Biochemist: The target is bacterial urease subunit gamma: MILNPIEKEKLFLFMAGELAKQRKEKGLKLNYPEAAAILSCFILEGAREGKSVATLMKEGKHVLTADDVMEGIPEMLDHIQVEATFPDGTKLVTIHDPIQ

The starting binder is: SSAEQVAALTEFINKMADAIDDVALKLPKKNVTDKEEKKALKELKKKLKKIAKKIGKKYFKDPEEYKAYSKIANKLAKHFMDIMKDELAKRKQ

This is the structural model for those sequences.
């Protein structure tokens, strides 16, 4: 099986992130799972591209603003933590207070 | 609808997984030639396009919903093609 379960889960997460981006493009406020999906996809895609953990942590704070999400979401999503595959190995990326 | 978008893309991911396995099973485990690689990638791309179209027509009559689905399906297909390219690179030795 070329596509193992872990890779398949990442494709489902990518799907969720893209659907959430379409809602954001329509001007709809995102709920918690939608915001989390966009942020998680940002980390996973950036890691594949070879961005450093430091770069992802910095840029990740600019992916969504408080205006993009429903009331209360910035406080509920006080951090996002994703295990991502970089060209040099798998690393844990944590972004604190990602929605400003 | 959002539920139809999720259902269609979920079906697409599952059928993509089957398509990559089918194409890979036709190839040797090592010493894959450039000709074999090009043929396999062309076959997979053709299968993914056919699968995406069939699923899109099954779920969506509205052109805007079809377009939204198709945009995501195309991005998923690109990821899947990259997975196959990586597999074939391993088999070229």
């Amino acid at each position: 099986m070329i596509l193992n379960p872990i890779e398949k889960e990442k494709l489902f997460l990518f799907m969720a992130g893209e659907l959430a981006k379409q809602r954001k493009e329509k001007g709809l406020k995102l709920n918690y799972p939608e915001a989390a999906a966009i942020l998680s996809c940002f980390i996973l895609e950036g890691a594949r591209e070879g961005k450093s953990v430091a770069t992802l942590m910095k840029e990740g704070k600019h992916v969504l603003t408080a205006d993009d999400v429903m009331e209360g979401i910035p406080e509920m999503l006080d951090h996002i933590q994703v295990e991502a595959t970089f060209p040099d190995g798998t690393k844990l990326v944590t972004i604190h207070d990602p929605i400003q | 609808s959002s539920a139809e978008q999720v259902a269609a893309l979920t079906e697409f991911i599952n059928k993509m997984a089957d398509a990559i396995d089918d194409v890979a099973l036709k190839l040797p485990k090592k010493n894959v030639t450039d000709k074999e690689e090009k043929k396999a990638l062309k076959e997979l791309k053709k299968k993914l396009k056919k699968i995406a179209k069939k699923i899109g027509k099954k779920y969506f009559k509205d052109p805007e919903e079809y377009k939204a689905y198709s945009k995501i399906a195309n991005k998923l297909a690109k990821h899947f093609m990259d997975i196959m390219k990586d597999e074939l690179a391993k088999r070229k030795q």

Structural biologist: Every structure and binding outcome here comes from prediction rather than measurement.

Biochemist: With L76->M and E87->S in helix 3, is the binder predicted to become less sticky?

Structural biologist: Yes, much less. L76 originally rests against target F14, and E87 against target I2. The variant cannot be placed reliably on the target, so its contacts explain nothing, and neither mutation can be singled out.

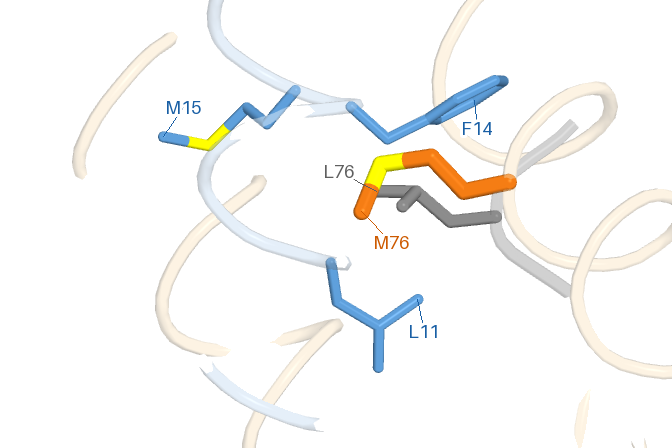
L76->M near target L11, F14 and M15, with the old side chain gray, the new one orange and target residues blue. These views use one predicted model apiece and draw its polar contacts as dashes; the text goes by what most predictions agree on, which may be fewer bonds.

Biochemist: Can T10->F with A68->G out-bind the parent sequence?

Structural biologist: No, it is predicted to fall short. Position 10 in helix 1 still touches target F12, and position 68 in helix 3 keeps its backbone hydrogen bond to target Q22. Binder Q5 even adds a bond to Q22. Contacts don't explain the decline, though glycine can destabilize a helix.

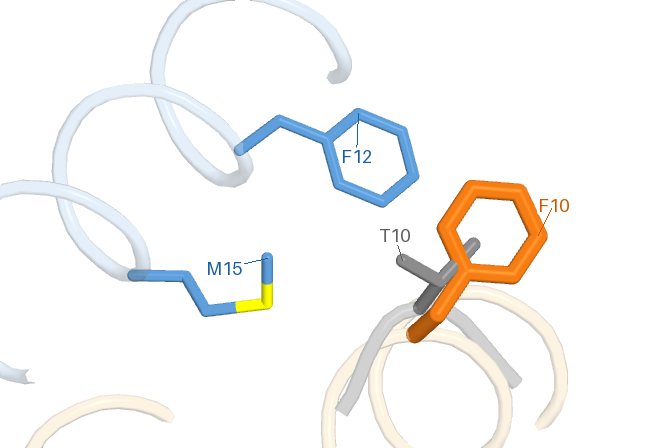
T10->F beside target F12 and M15.

Biochemist: Is N14->H, in helix 1, an upgrade or a downgrade?

Structural biologist: A predicted downgrade. Asparagine hydrogen-bonds to target K8, whereas histidine leans on target F12, and binder I13 loses K8 too. The ring contact apparently cannot replace a polar partner for that lysine.

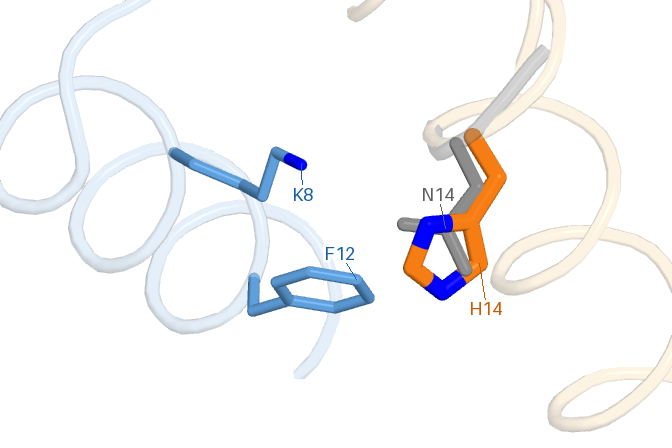
N14->H with target K8 and F12.

Biochemist: What's the binding outcome of V6->M with H79->D?

Structural biologist: A computed reduction. In helix 1, V6 only grazes target M15 and L19, while methionine settles against L19. In helix 3, H79 touches target L11 and F14, but aspartate keeps only L11. Losing the aromatic neighbor may matter, although the mutations aren't separated.

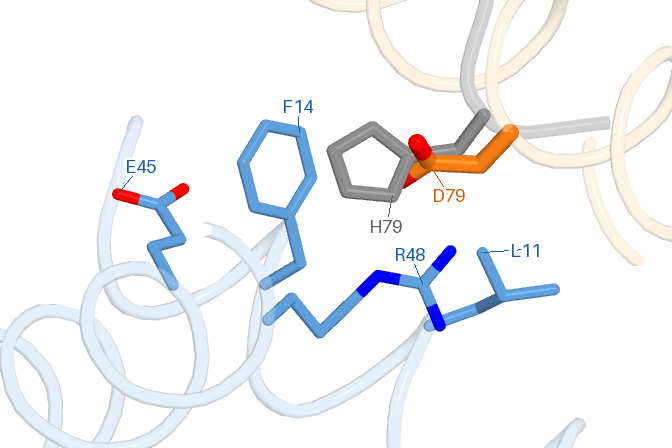
H79->D among target L11, F14, E45 and R48.

Biochemist: Does H79->E alone make the binder less sticky?

Structural biologist: No, it is modelled as about equally sticky. Glutamate, longer than aspartate, retains target L11 and F14 and forms a salt bridge with target R48. Reach may count here, but the added charge pair brings no clear gain, so histidine stays.

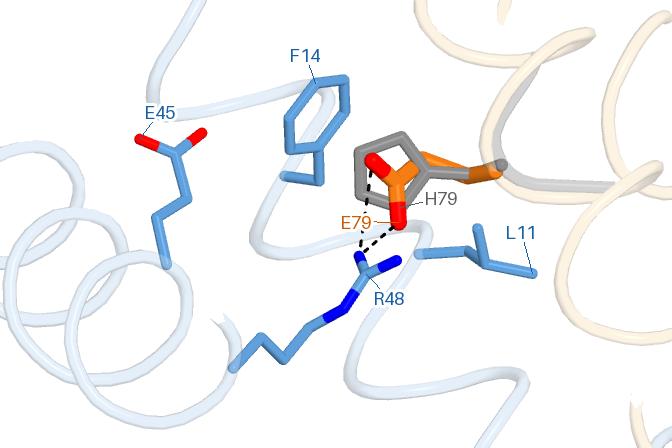
H79->E among target L11, F14, E45 and R48.

Biochemist: Can A24->M, in helix 1, beat the parent sequence?

Structural biologist: No, its predicted binding is weaker. Alanine fits against target I2, while methionine finds no lasting partner. Binder Q5 gains target Q22 and L76 gains target M15, but I13, A17 and H79 lose target K8, L3 and L11, respectively. The extra bulk probably shifts the fit.

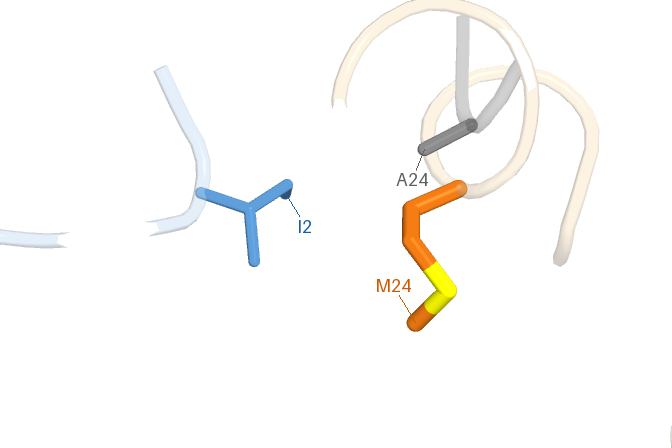
A24->M next to target I2.

Biochemist: Is F80->G, in helix 3, an upgrade or a downgrade?

Structural biologist: A predicted upgrade, and it becomes the parent sequence. Phenylalanine lies against target L3 and L11, whereas glycine makes no stable contact. That loss doesn't explain a gain by itself; perhaps removing the ring lets neighboring side chains sit better.

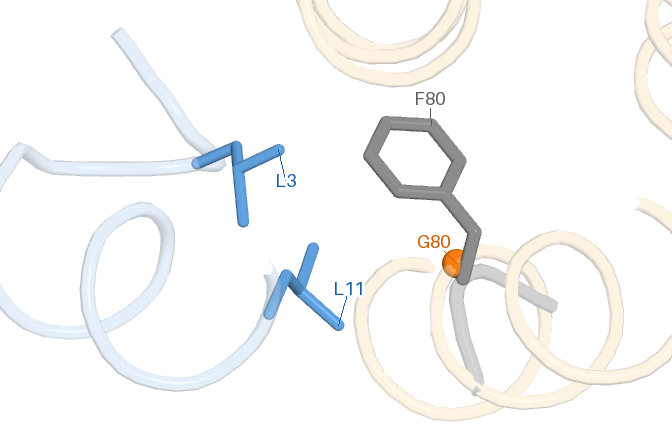
F80->G near target L3 and L11.

Biochemist: What does K47->R do to binding?

Structural biologist: No meaningful shift is predicted, so it isn't kept. This helix 2 position holds no steady target contact with either positively charged residue. Binder D82 loses its salt bridge to target R48, at no evident cost.

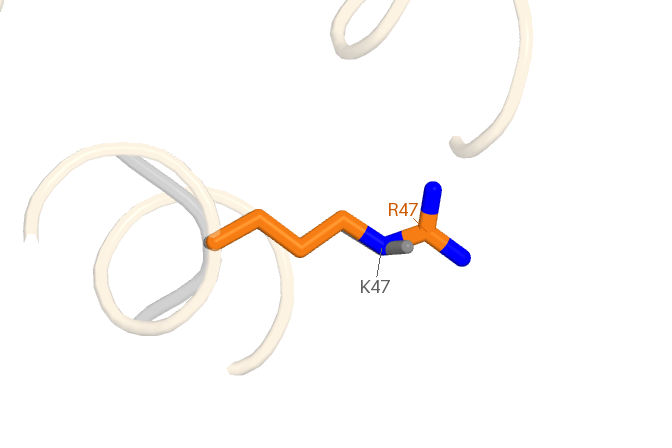
K47->R, with no target residue close enough to draw.

Biochemist: Do I13->F and K71->T make the binder less sticky?

Structural biologist: Yes, far less in the prediction. I13, in helix 1, nestles among target K8, L11, F12 and M15; phenylalanine trades M15 for target L3. In helix 3, threonine gives up K71's faint touch on target Q22. Binder I83 gains L3, but T10 loses F12, N14 its bond to K8, and L76 loses L11. Crowding by the ring is plausible, though this step doesn't isolate it.

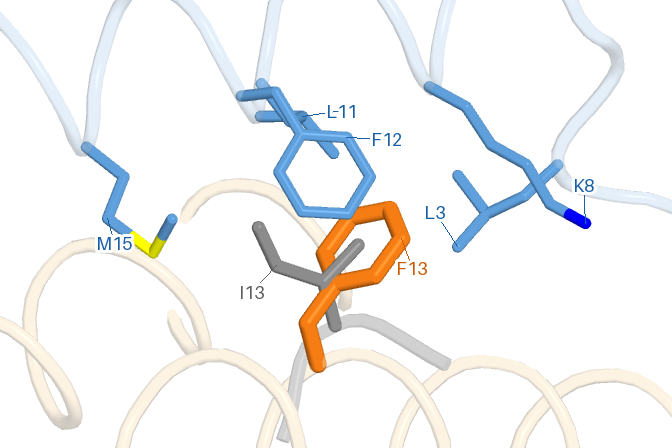
I13->F among target L3, K8, L11, F12 and M15.

Biochemist: Can M81->E out-bind the parent sequence?

Structural biologist: No, the prediction is roughly a tie, and methionine stays. Neither residue engages the target from this helix 3 position, which probably explains why a charge is tolerated.

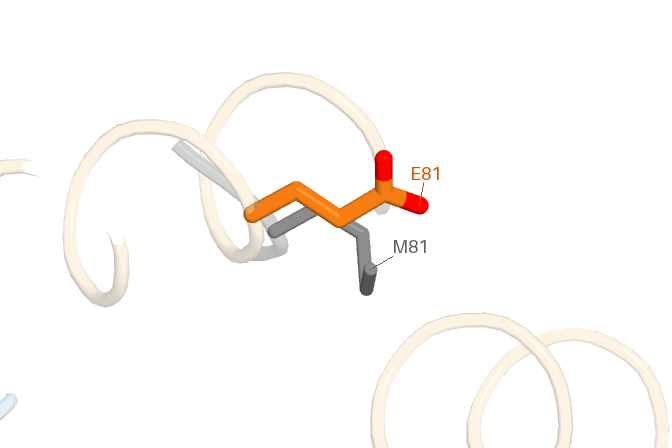
M81->E, with no target residue near enough to show.

Biochemist: Is N14->E an upgrade or a downgrade?

Structural biologist: Neither; it's a sideways move in the model and isn't adopted. Glutamate lies along target K8 and replaces the hydrogen bond with a salt bridge, while binder I13 loses K8. Unlike histidine, it still partners the lysine, which may be what this position needs.

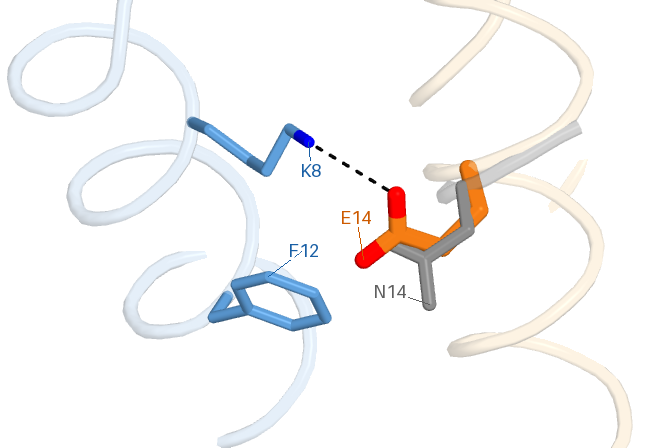
N14->E with target K8 and F12.

Biochemist: What's the outcome of A17->V with D21->K, both in helix 1?

Structural biologist: A predicted improvement, and both join the parent sequence. Valine keeps alanine's contact with target L3 and adds target K8. Lysine gives up aspartate's contact with target M1 and its hydrogen bond to the target I2 backbone, resting on L3 instead. Binder Q5 gains target L19 and Q22, and M16 gains target L11, while I13 loses K8, L76 loses L11, and K75 loses target F14. Better nonpolar cover of L3 may help, but the credit belongs to the pair.

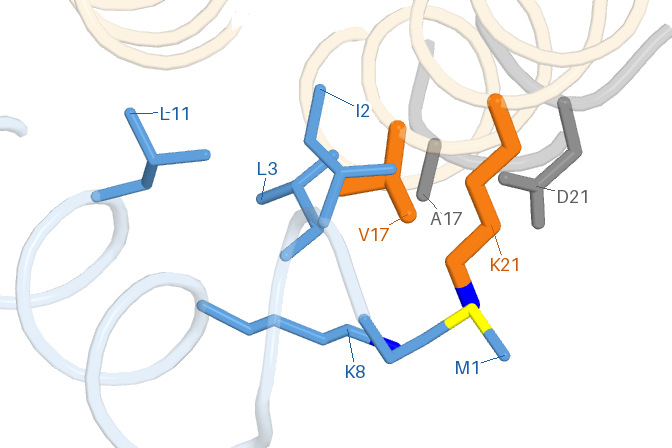
D21->K and A17->V near target M1, I2, L3, K8 and L11.

Biochemist: With G80->M and D86->M in helix 3, is the binder less sticky?

Structural biologist: Yes, it is expected to be. Glycine only brushes target L11, while M80 reaches target L3. M86 forfeits aspartate's salt bridge to target R48. Binder H79 picks up R48 and K75 regains target F14, but Q5 and M16 lose their new contacts. Either the restored bulk or the missing charge could be responsible.

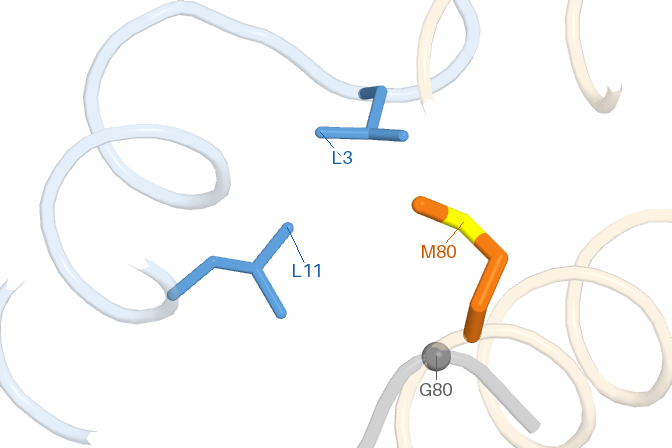
G80->M near target L3 and L11.

Biochemist: Can I20->V with H79->N outdo the parent sequence?

Structural biologist: No, it falls short in the prediction. Valine in helix 1 preserves isoleucine's contacts with target I2 and L3. H79 by now touches target F14 and hydrogen-bonds to target E45; asparagine exchanges both for a bond to target R48. Binder K75 regains F14, but Q5 loses target L19 and Q22, and L76 loses target M15. As with aspartate, a short residue at 79 misses F14, though again a second mutation clouds the cause.

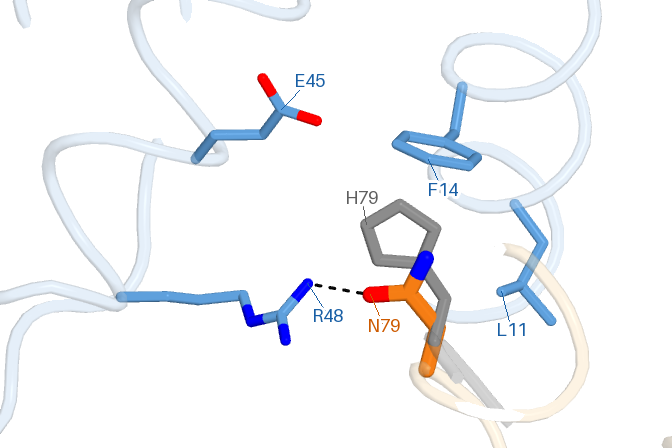
H79->N among target L11, F14, E45 and R48.

Biochemist: Is I83->E, in helix 3, an upgrade or a downgrade?

Structural biologist: A computed downgrade. Isoleucine contacts target I2, L3 and L11. Glutamate keeps only L3 and brings its negative charge close to target E7, so lost hydrophobic packing and repulsion probably both hurt. Binder K75 regains target F14, but Q5 and K21 lose their contacts.

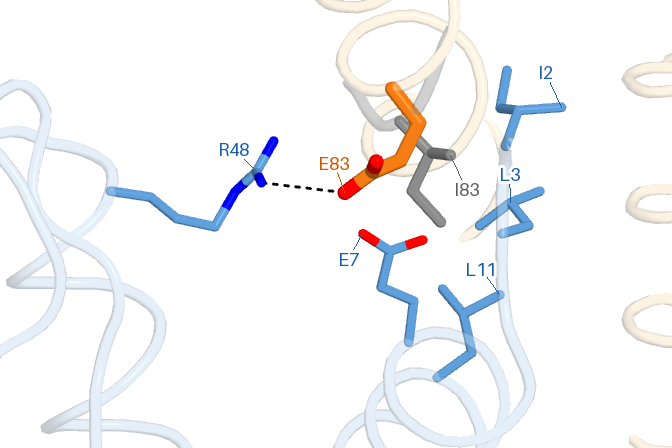
I83->E among target I2, L3, E7, L11 and R48.

Biochemist: How does M84->W, in helix 3, affect binding?

Structural biologist: A large predicted reduction. Methionine sits against target I2, which tryptophan scarcely reaches. Although binder K75 regains target F14, I20 loses I2, K21 loses target L3, and H79 no longer presses on target E45. The rigid ring seems too big for this corner.

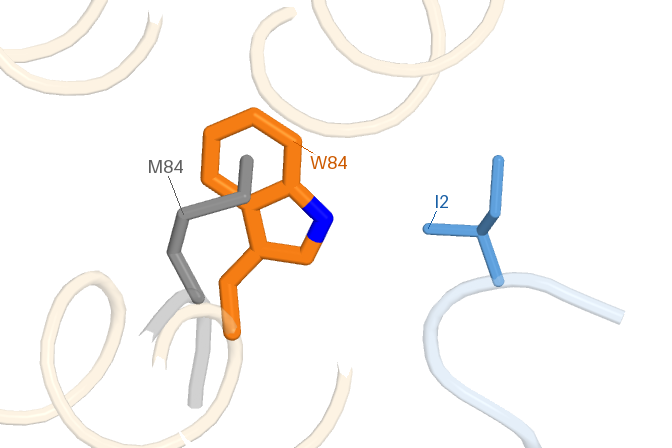
M84->W next to target I2.

Biochemist: Which design comes out best overall?

Structural biologist: The one carrying A17->V, D21->K and F80->G, with a confidently modelled interface and far better predicted binding than the start: SSAEQVAALTEFINKMVDAIKDVALKLPKKNVTDKEEKKALKELKKKLKKIAKKIGKKYFKDPEEYKAYSKIANKLAKHGMDIMKDELAKRKQ

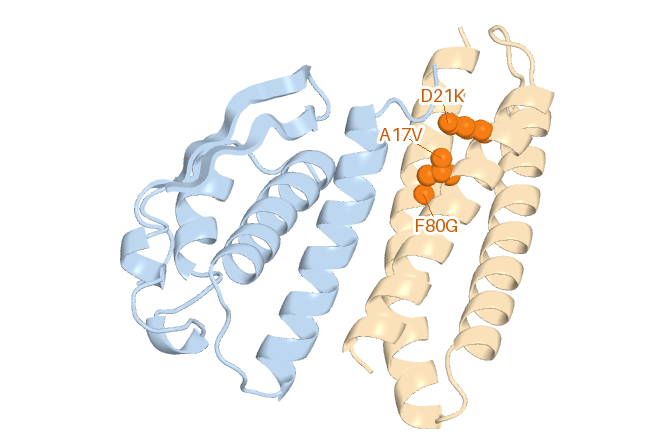
The whole final complex, with the target pale blue, the binder pale orange and side chains that differ from the start as orange spheres.

Biochemist: So what does this target want from a binder?

Structural biologist: The predictions favor moderately sized nonpolar side chains on helices 1 and 3. Binder L9, I13, M16, I72 and L76 cover the helical patch of target L11, F12, F14, M15 and L19. Binder V17, I20, A24, I83, M84 and the carbon chain of K21 gather around target I2 and L3, with glycine preferred to phenylalanine at 80.

Around that core, binder Q5 and the A68 backbone bond to target Q22, K75 pairs with target E18, and D82 and D86 pair with target R48. Position 79 seems to need enough reach for target F14, and position 14 does better with asparagine or glutamate than histidine. Extra salt bridges alone bring no clear predicted gain. The models argue against bulk at 24 and 84, probably also at 13, and against a negative charge at 83, beside target E7.